Interviewer: The target is a stress responsive protein from Bacteroidota, or possibly one domain of it: MIRHIVMFKLKQEYSAEEKAKYAAEIKEKLVMLPAKIPVIKKYEVGLDVLQTDRSYDIVLIAEFEDIKALDKYTVHPDHQEAVVLIRKHRNEIAVLDYKF

The starting antibody Fv is: VH: DVQLQESGPSLVKPSQTLSLTCSVTGDFFFDDFWSWIRKFPGNRLEYMGYVLYSGGEEYNPSLKSRISITRDTSKNQYYLDLNSVTTEDTATYYCANQLDYYWGQGTLVTVSA VL: DIVLTQSPATLSVTPGNSVSLSCRASQSVGTHLHWYQQKSHESPRLLIKAANLRASGIPSRFSGSGSGTDFTLSINSVETEDFGMYFCQQMHDLLFTFGGGTKLEIK

Designer: All structures and binding effects here are computed, not measured, and may be mistaken.

Interviewer: Numbering each chain sequentially, heavy-chain Asp100 in CDR-H3 forms a salt bridge with the target's Arg87. How does Asp100→Glu alter the interaction?

Designer: The predicted interaction is diminished. The complex cannot be placed reliably, so the new contacts are unknown. Glutamate keeps the charge, so its extra length may be the problem.

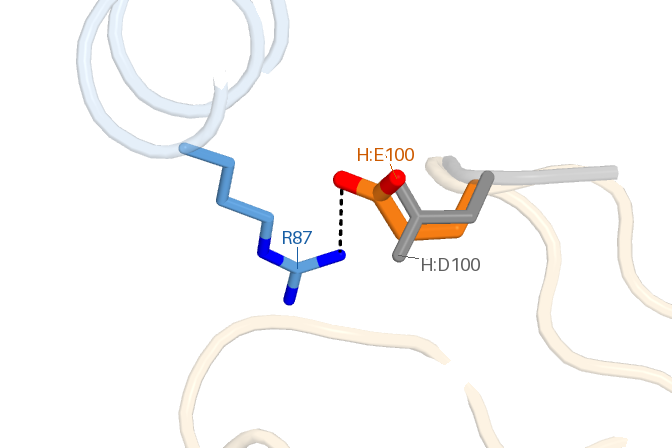
Heavy-chain Asp100→Glu and target Arg87, with the old side chain gray, the new one orange and the target blue. Each close-up shows one of several predicted models, with close polar atoms joined by dashes; some don't hold up in repeat predictions, and the text doesn't count them.

Interviewer: Heavy-chain Gly56 in CDR-H2 only grazes the target's Asp71. Would Gly56→Ser make the binder better?

Designer: Probably, yes, and this variant becomes the reference. Ser56 hydrogen-bonds to Asp71, so a small hydroxyl seems to supply a partner that glycine could not. Heavy-chain Leu99 also settles against the target's Arg87, while heavy-chain Tyr50 eases away from Val75.

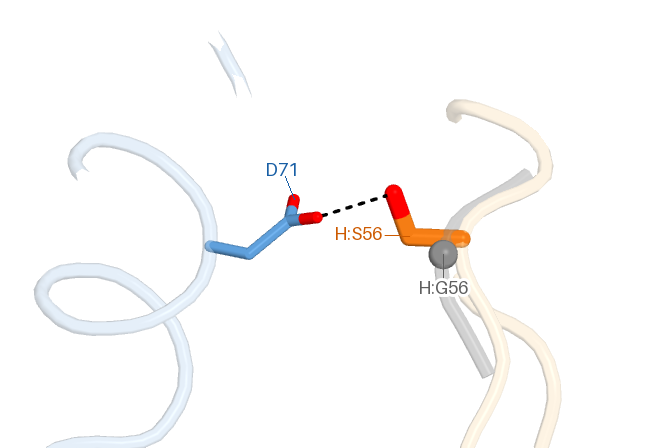
Heavy-chain Gly56→Ser and target Asp71.

Interviewer: That leaves heavy-chain Tyr50 just brushing the target's Val75. Would the Tyr50→Asn variant bind better or worse?

Designer: Far worse than the reference, by prediction, with no dependable binding geometry. So light a contact doesn't explain the loss. The ring may support the antibody's own loops.

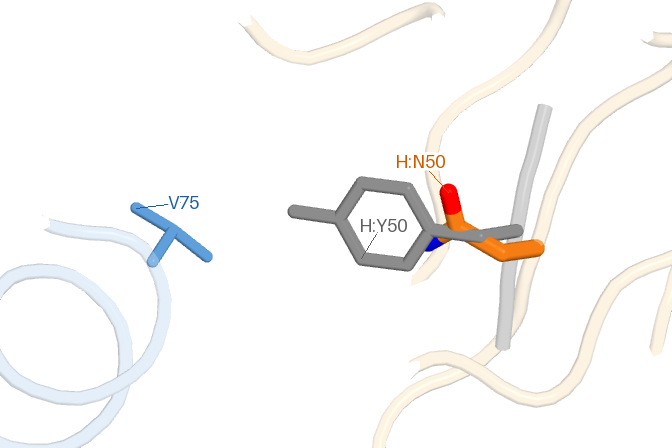
Heavy-chain Tyr50→Asn and target Val75.

Interviewer: Heavy-chain Asp31 in CDR-H1 lies against the target's Val83, forms salt bridges with Arg87 and Arg90, and has a backbone hydrogen bond to Arg87. How do you rate Asp31→Phe?

Designer: It probably outperforms the reference, and it is carried forward. The ring nestles among the target's Val6, His79, Val83 and Ile93, a largely nonpolar patch between strands and helix. Burying it plausibly outweighs the lost salt bridges. Heavy-chain Asp27 now pairs with Arg90, and heavy-chain Phe29 gains contact with Val83 and Arg90, though heavy-chain Asp32 and Leu99 lose some packing.

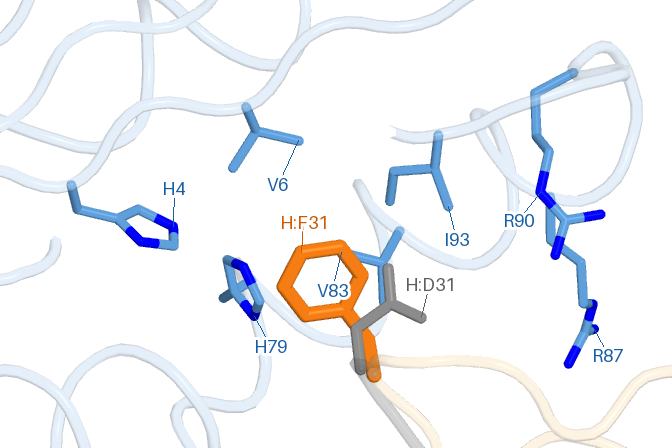
Heavy-chain Asp31→Phe with target Val6, His79, Val83, Arg87, Arg90 and Ile93.

Interviewer: Light-chain Met91 in CDR-L3 makes a backbone hydrogen bond to the target's Gln80. What does Met91→Val do to the interaction?

Designer: It is sharply diminished in the prediction. Val91 only skims the target's Pro77 and Gln80, and the hydrogen bond is gone. Heavy-chain Phe33 and Leu99 and light-chain Phe96 also lose contacts with the target. The shorter, branched side chain may unsettle how the two chains sit together on this surface.

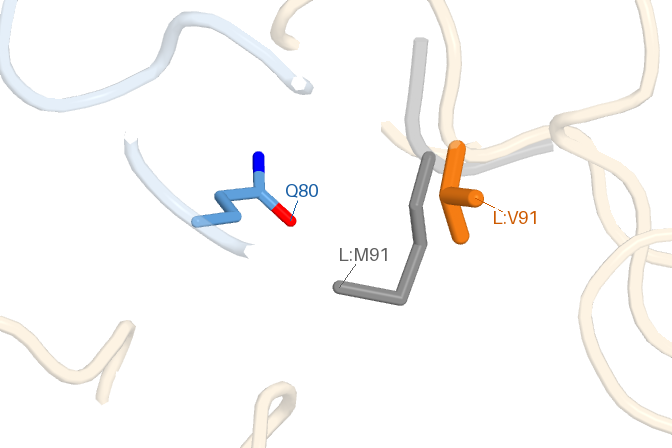
Light-chain Met91→Val and target Gln80.

Interviewer: Heavy-chain Ser54 in CDR-H2 has no lasting contact with the target. Would Ser54→Arg improve the binder?

Designer: Probably, yes, so it joins the reference. Arg54 rests on the target's Leu70, forms a salt bridge with Asp71 and hydrogen-bonds to Thr74. Arginine likely succeeds through its reach, bringing a positive charge to an acidic spot on the helix that serine fell short of.

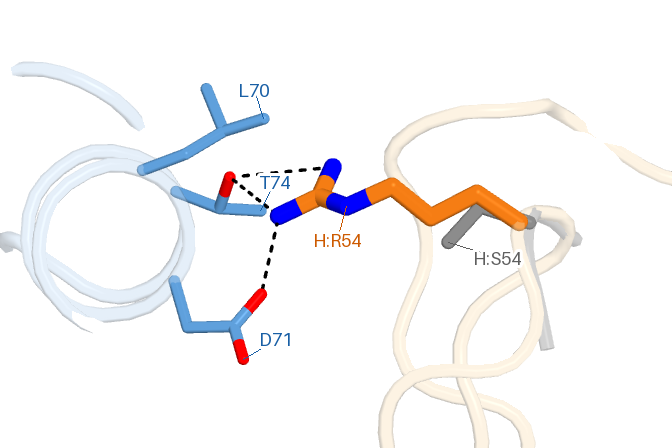
Heavy-chain Ser54→Arg with target Leu70, Asp71 and Thr74.

Interviewer: Heavy-chain Phe29 in CDR-H1 lies across the target's Val83, Arg87, Arg90 and Ile93. Would the Phe29→Asp variant bind better or worse?

Designer: It is expected to bind worse than the reference. Asp29 forms salt bridges with Arg87 and Arg90 but gives up the ring's packing, and some contacts shift elsewhere. Exposed charge pairs compete with water, and here they seem worth less than covering nonpolar surface.

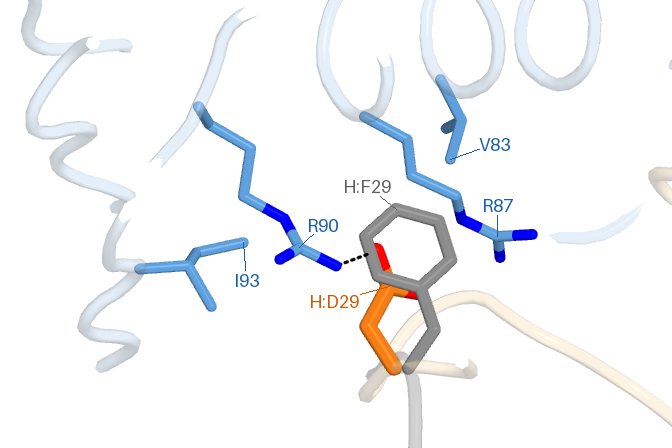
Heavy-chain Phe29→Asp with target Val83, Arg87, Arg90 and Ile93.

Interviewer: Light-chain Asp93 in CDR-L3 makes only glancing contact with the target's Val75. How does Asp93→Leu compare with the reference?

Designer: It probably underperforms. Leu93 finds no stable contact with the target, although light-chain His32 gains a hydrogen bond to the target's Glu81. The contacts don't account for the drop, but the leucine may simply be left exposed to water.

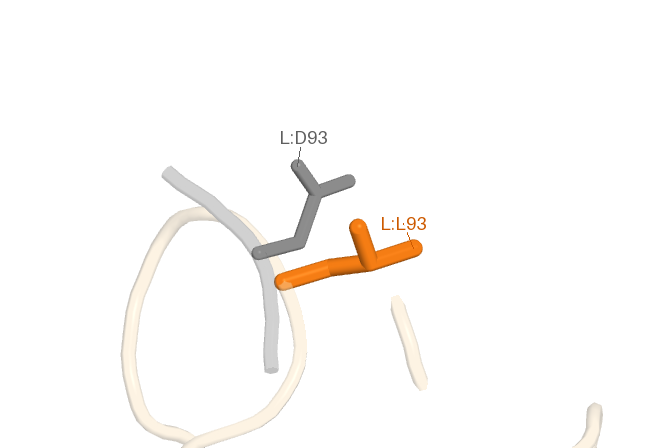
Light-chain Asp93→Leu, with no target residue near enough to draw.

Interviewer: Heavy-chain Leu99 in CDR-H3 sits against the target's Gln80 and Val84, with a backbone hydrogen bond to Arg87. How does Leu99→Tyr change the interaction?

Designer: The modelled interaction is diminished. Tyr99 contacts Val83, Val84 and Arg87, but loses the Gln80 contact and the hydrogen bond. Other heavy-chain residues gain contacts, while light-chain Leu94 leaves the target's Val75. The larger ring may nudge the antibody into a less favorable fit.

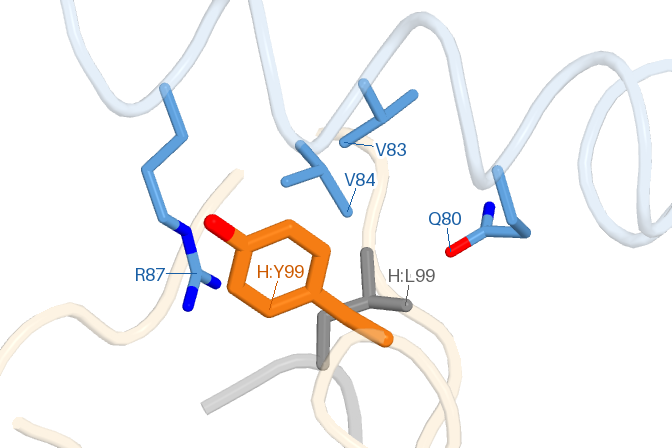
Heavy-chain Leu99→Tyr with target Gln80, Val83, Val84 and Arg87.

Interviewer: Heavy-chain Phe31 sits among the target's Val6, His79, Val83 and Ile93. Would Phe31→Tyr make the binder better?

Designer: Probably not; it looks worse. Tyr31 keeps His79, Val83 and Ile93 and hydrogen-bonds to the target's His4, but loses Val6. The new bond may not repay the cost of placing a hydroxyl in a mostly nonpolar site.

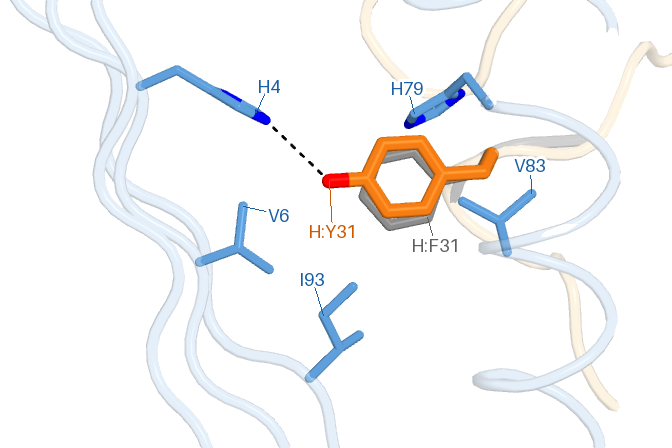
Heavy-chain Phe31→Tyr with target His4, Val6, His79, Val83 and Ile93.

Interviewer: Next door, heavy-chain Phe30 leans on the target's Val95, in a strand. Would the Phe30→Tyr variant bind better or worse?

Designer: Better than the reference, the prediction says, and the mutation is kept. Tyr30 leans on Val95 just as before, so the contacts leave the gain unexplained. This position may be open enough to water to suit a hydroxyl.

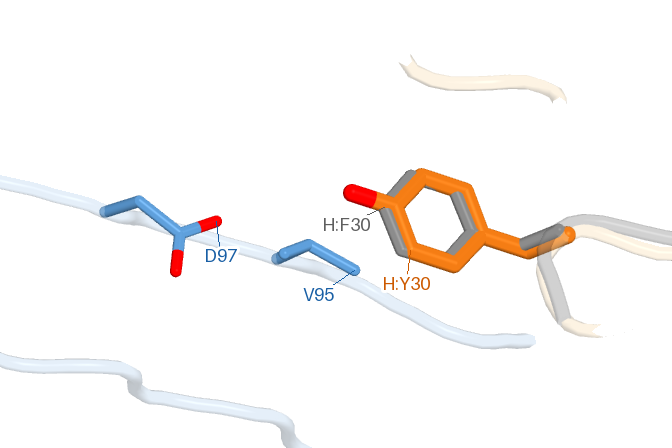
Heavy-chain Phe30→Tyr with target Val95 and Asp97.

Interviewer: Heavy-chain Asp100 now lies against the target's Arg87 as well as forming its salt bridge. How do you rate Asp100→Thr?

Designer: It probably underperforms the reference by a wide margin. Thr100 hardly reaches Arg87, which pairs with heavy-chain Asp27 and Asp32 instead. Heavy-chain Phe29 and Phe31 lose some packing, and light-chain Met91 loses its hydrogen bond to the target's Gln80. Taken with the glutamate result, this suggests the position needs both aspartate's charge and its short reach.

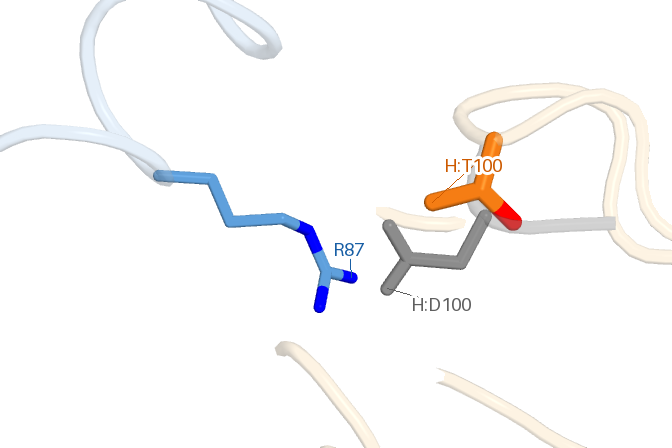
Heavy-chain Asp100→Thr and target Arg87.

Interviewer: Heavy-chain Phe31 still touches the target's Val6, His79, Val83 and Ile93. What does Phe31→Leu do to the interaction?

Designer: The computed interaction is diminished. Leu31 holds Val83 and Ile93 but misses Val6 and His79, and heavy-chain Phe29 slips off Ile93. Being nonpolar is apparently not enough, as the site seems to need the ring's size and shape.

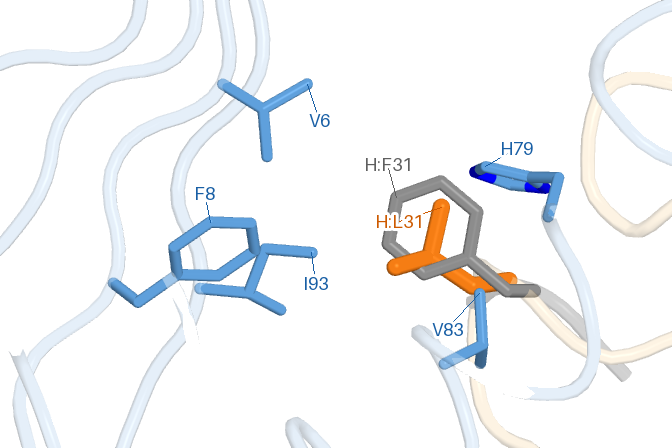
Heavy-chain Phe31→Leu with target Val6, Phe8, His79, Val83 and Ile93.

Interviewer: Heavy-chain Phe31→Gly removes the side chain from that same patch altogether. Would it make the binder better?

Designer: Probably not; it looks worse. Gly31 has only a faint contact with the target's Val83, and heavy-chain Phe29 again loses Ile93. Heavy-chain Asp27 gains a salt bridge with the target's Arg87, but that does not seem to make up for the vacated patch and a likely floppier loop.

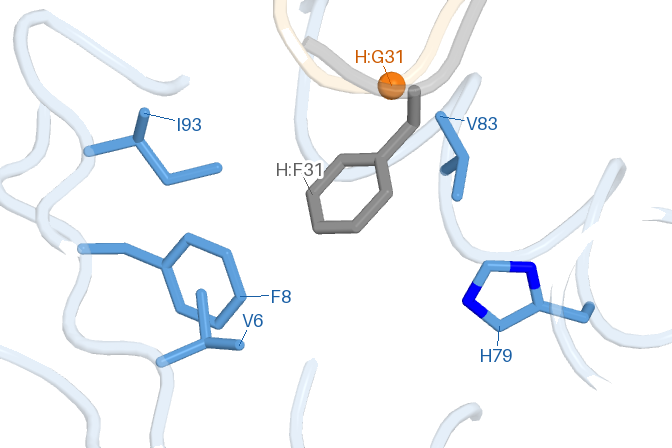
Heavy-chain Phe31→Gly with target Val6, Phe8, His79, Val83 and Ile93.

Interviewer: Heavy-chain Asp32 in CDR-H1 is only marginally in contact with the target's Arg87. Would the Asp32→Asn variant bind better or worse?

Designer: It is predicted to bind far worse than the reference. Asn32 touches Arg87 just as lightly, so the contacts offer no explanation. The negative charge may attract the arginine from a distance, or help hold the loop's shape.

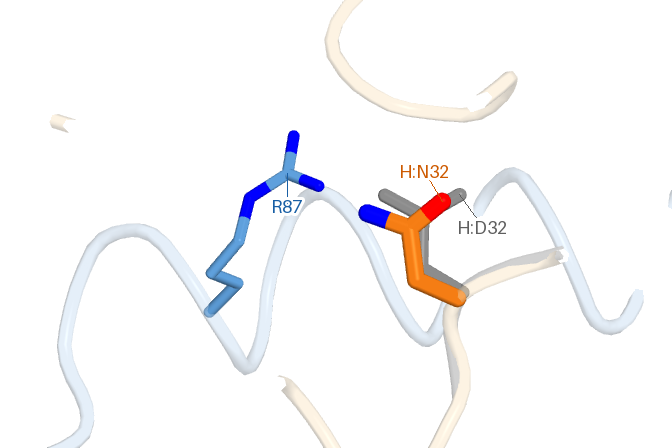
Heavy-chain Asp32→Asn and target Arg87.

Interviewer: Which design comes out best overall?

Designer: The one carrying heavy-chain Phe30→Tyr, Asp31→Phe, Ser54→Arg and Gly56→Ser. It is predicted to bind far better than the start, with a confidently modelled interface. Its sequences are: VH: DVQLQESGPSLVKPSQTLSLTCSVTGDFFYFDFWSWIRKFPGNRLEYMGYVLYRGSEEYNPSLKSRISITRDTSKNQYYLDLNSVTTEDTATYYCANQLDYYWGQGTLVTVSA VL: DIVLTQSPATLSVTPGNSVSLSCRASQSVGTHLHWYQQKSHESPRLLIKAANLRASGIPSRFSGSGSGTDFTLSINSVETEDFGMYFCQQMHDLLFTFGGGTKLEIK

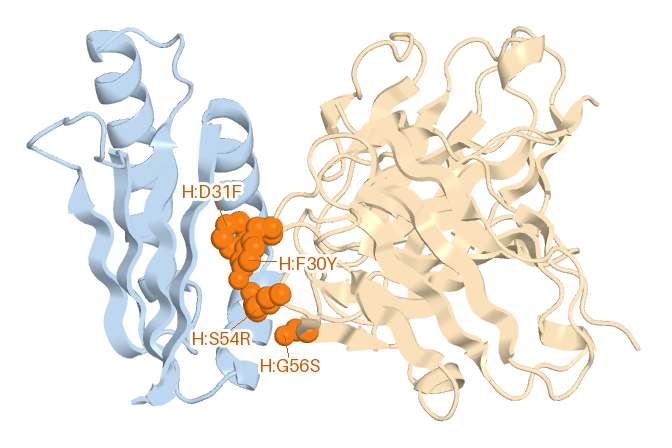
The final complex, with the target pale blue, the binder pale orange and the side chains that differ from the start as orange spheres.

Interviewer: What does this target want from a binder?

Designer: The predictions favor aromatic rings from CDR-H1 on its nonpolar surface. That means heavy-chain Phe31 among the target's Val6, His79, Val83 and Ile93, heavy-chain Phe29 across Val83, Ile93 and the nearby arginines, and heavy-chain Tyr30 on Val95. Around the target's Asp71 they favor hydrogen-bond donors and positive charge, supplied by heavy-chain Ser56 and Arg54. The target's Arg87 is best met by a short acid, heavy-chain Asp100, with Asp32 retained nearby. Heavy-chain Leu99 and light-chain Met91 suit the helical surface around the target's Gln80.

They disfavor trading ring packing for salt bridges at heavy-chain 29, shrinking the ring or adding a hydroxyl at 31, a bulky ring at 99, and lengthening or neutralizing the acid at 100. They also warn against treating lightly touching residues as free to change, since the replacements at heavy-chain Tyr50 and Asp32 and light-chain Asp93 all lower the predicted binding.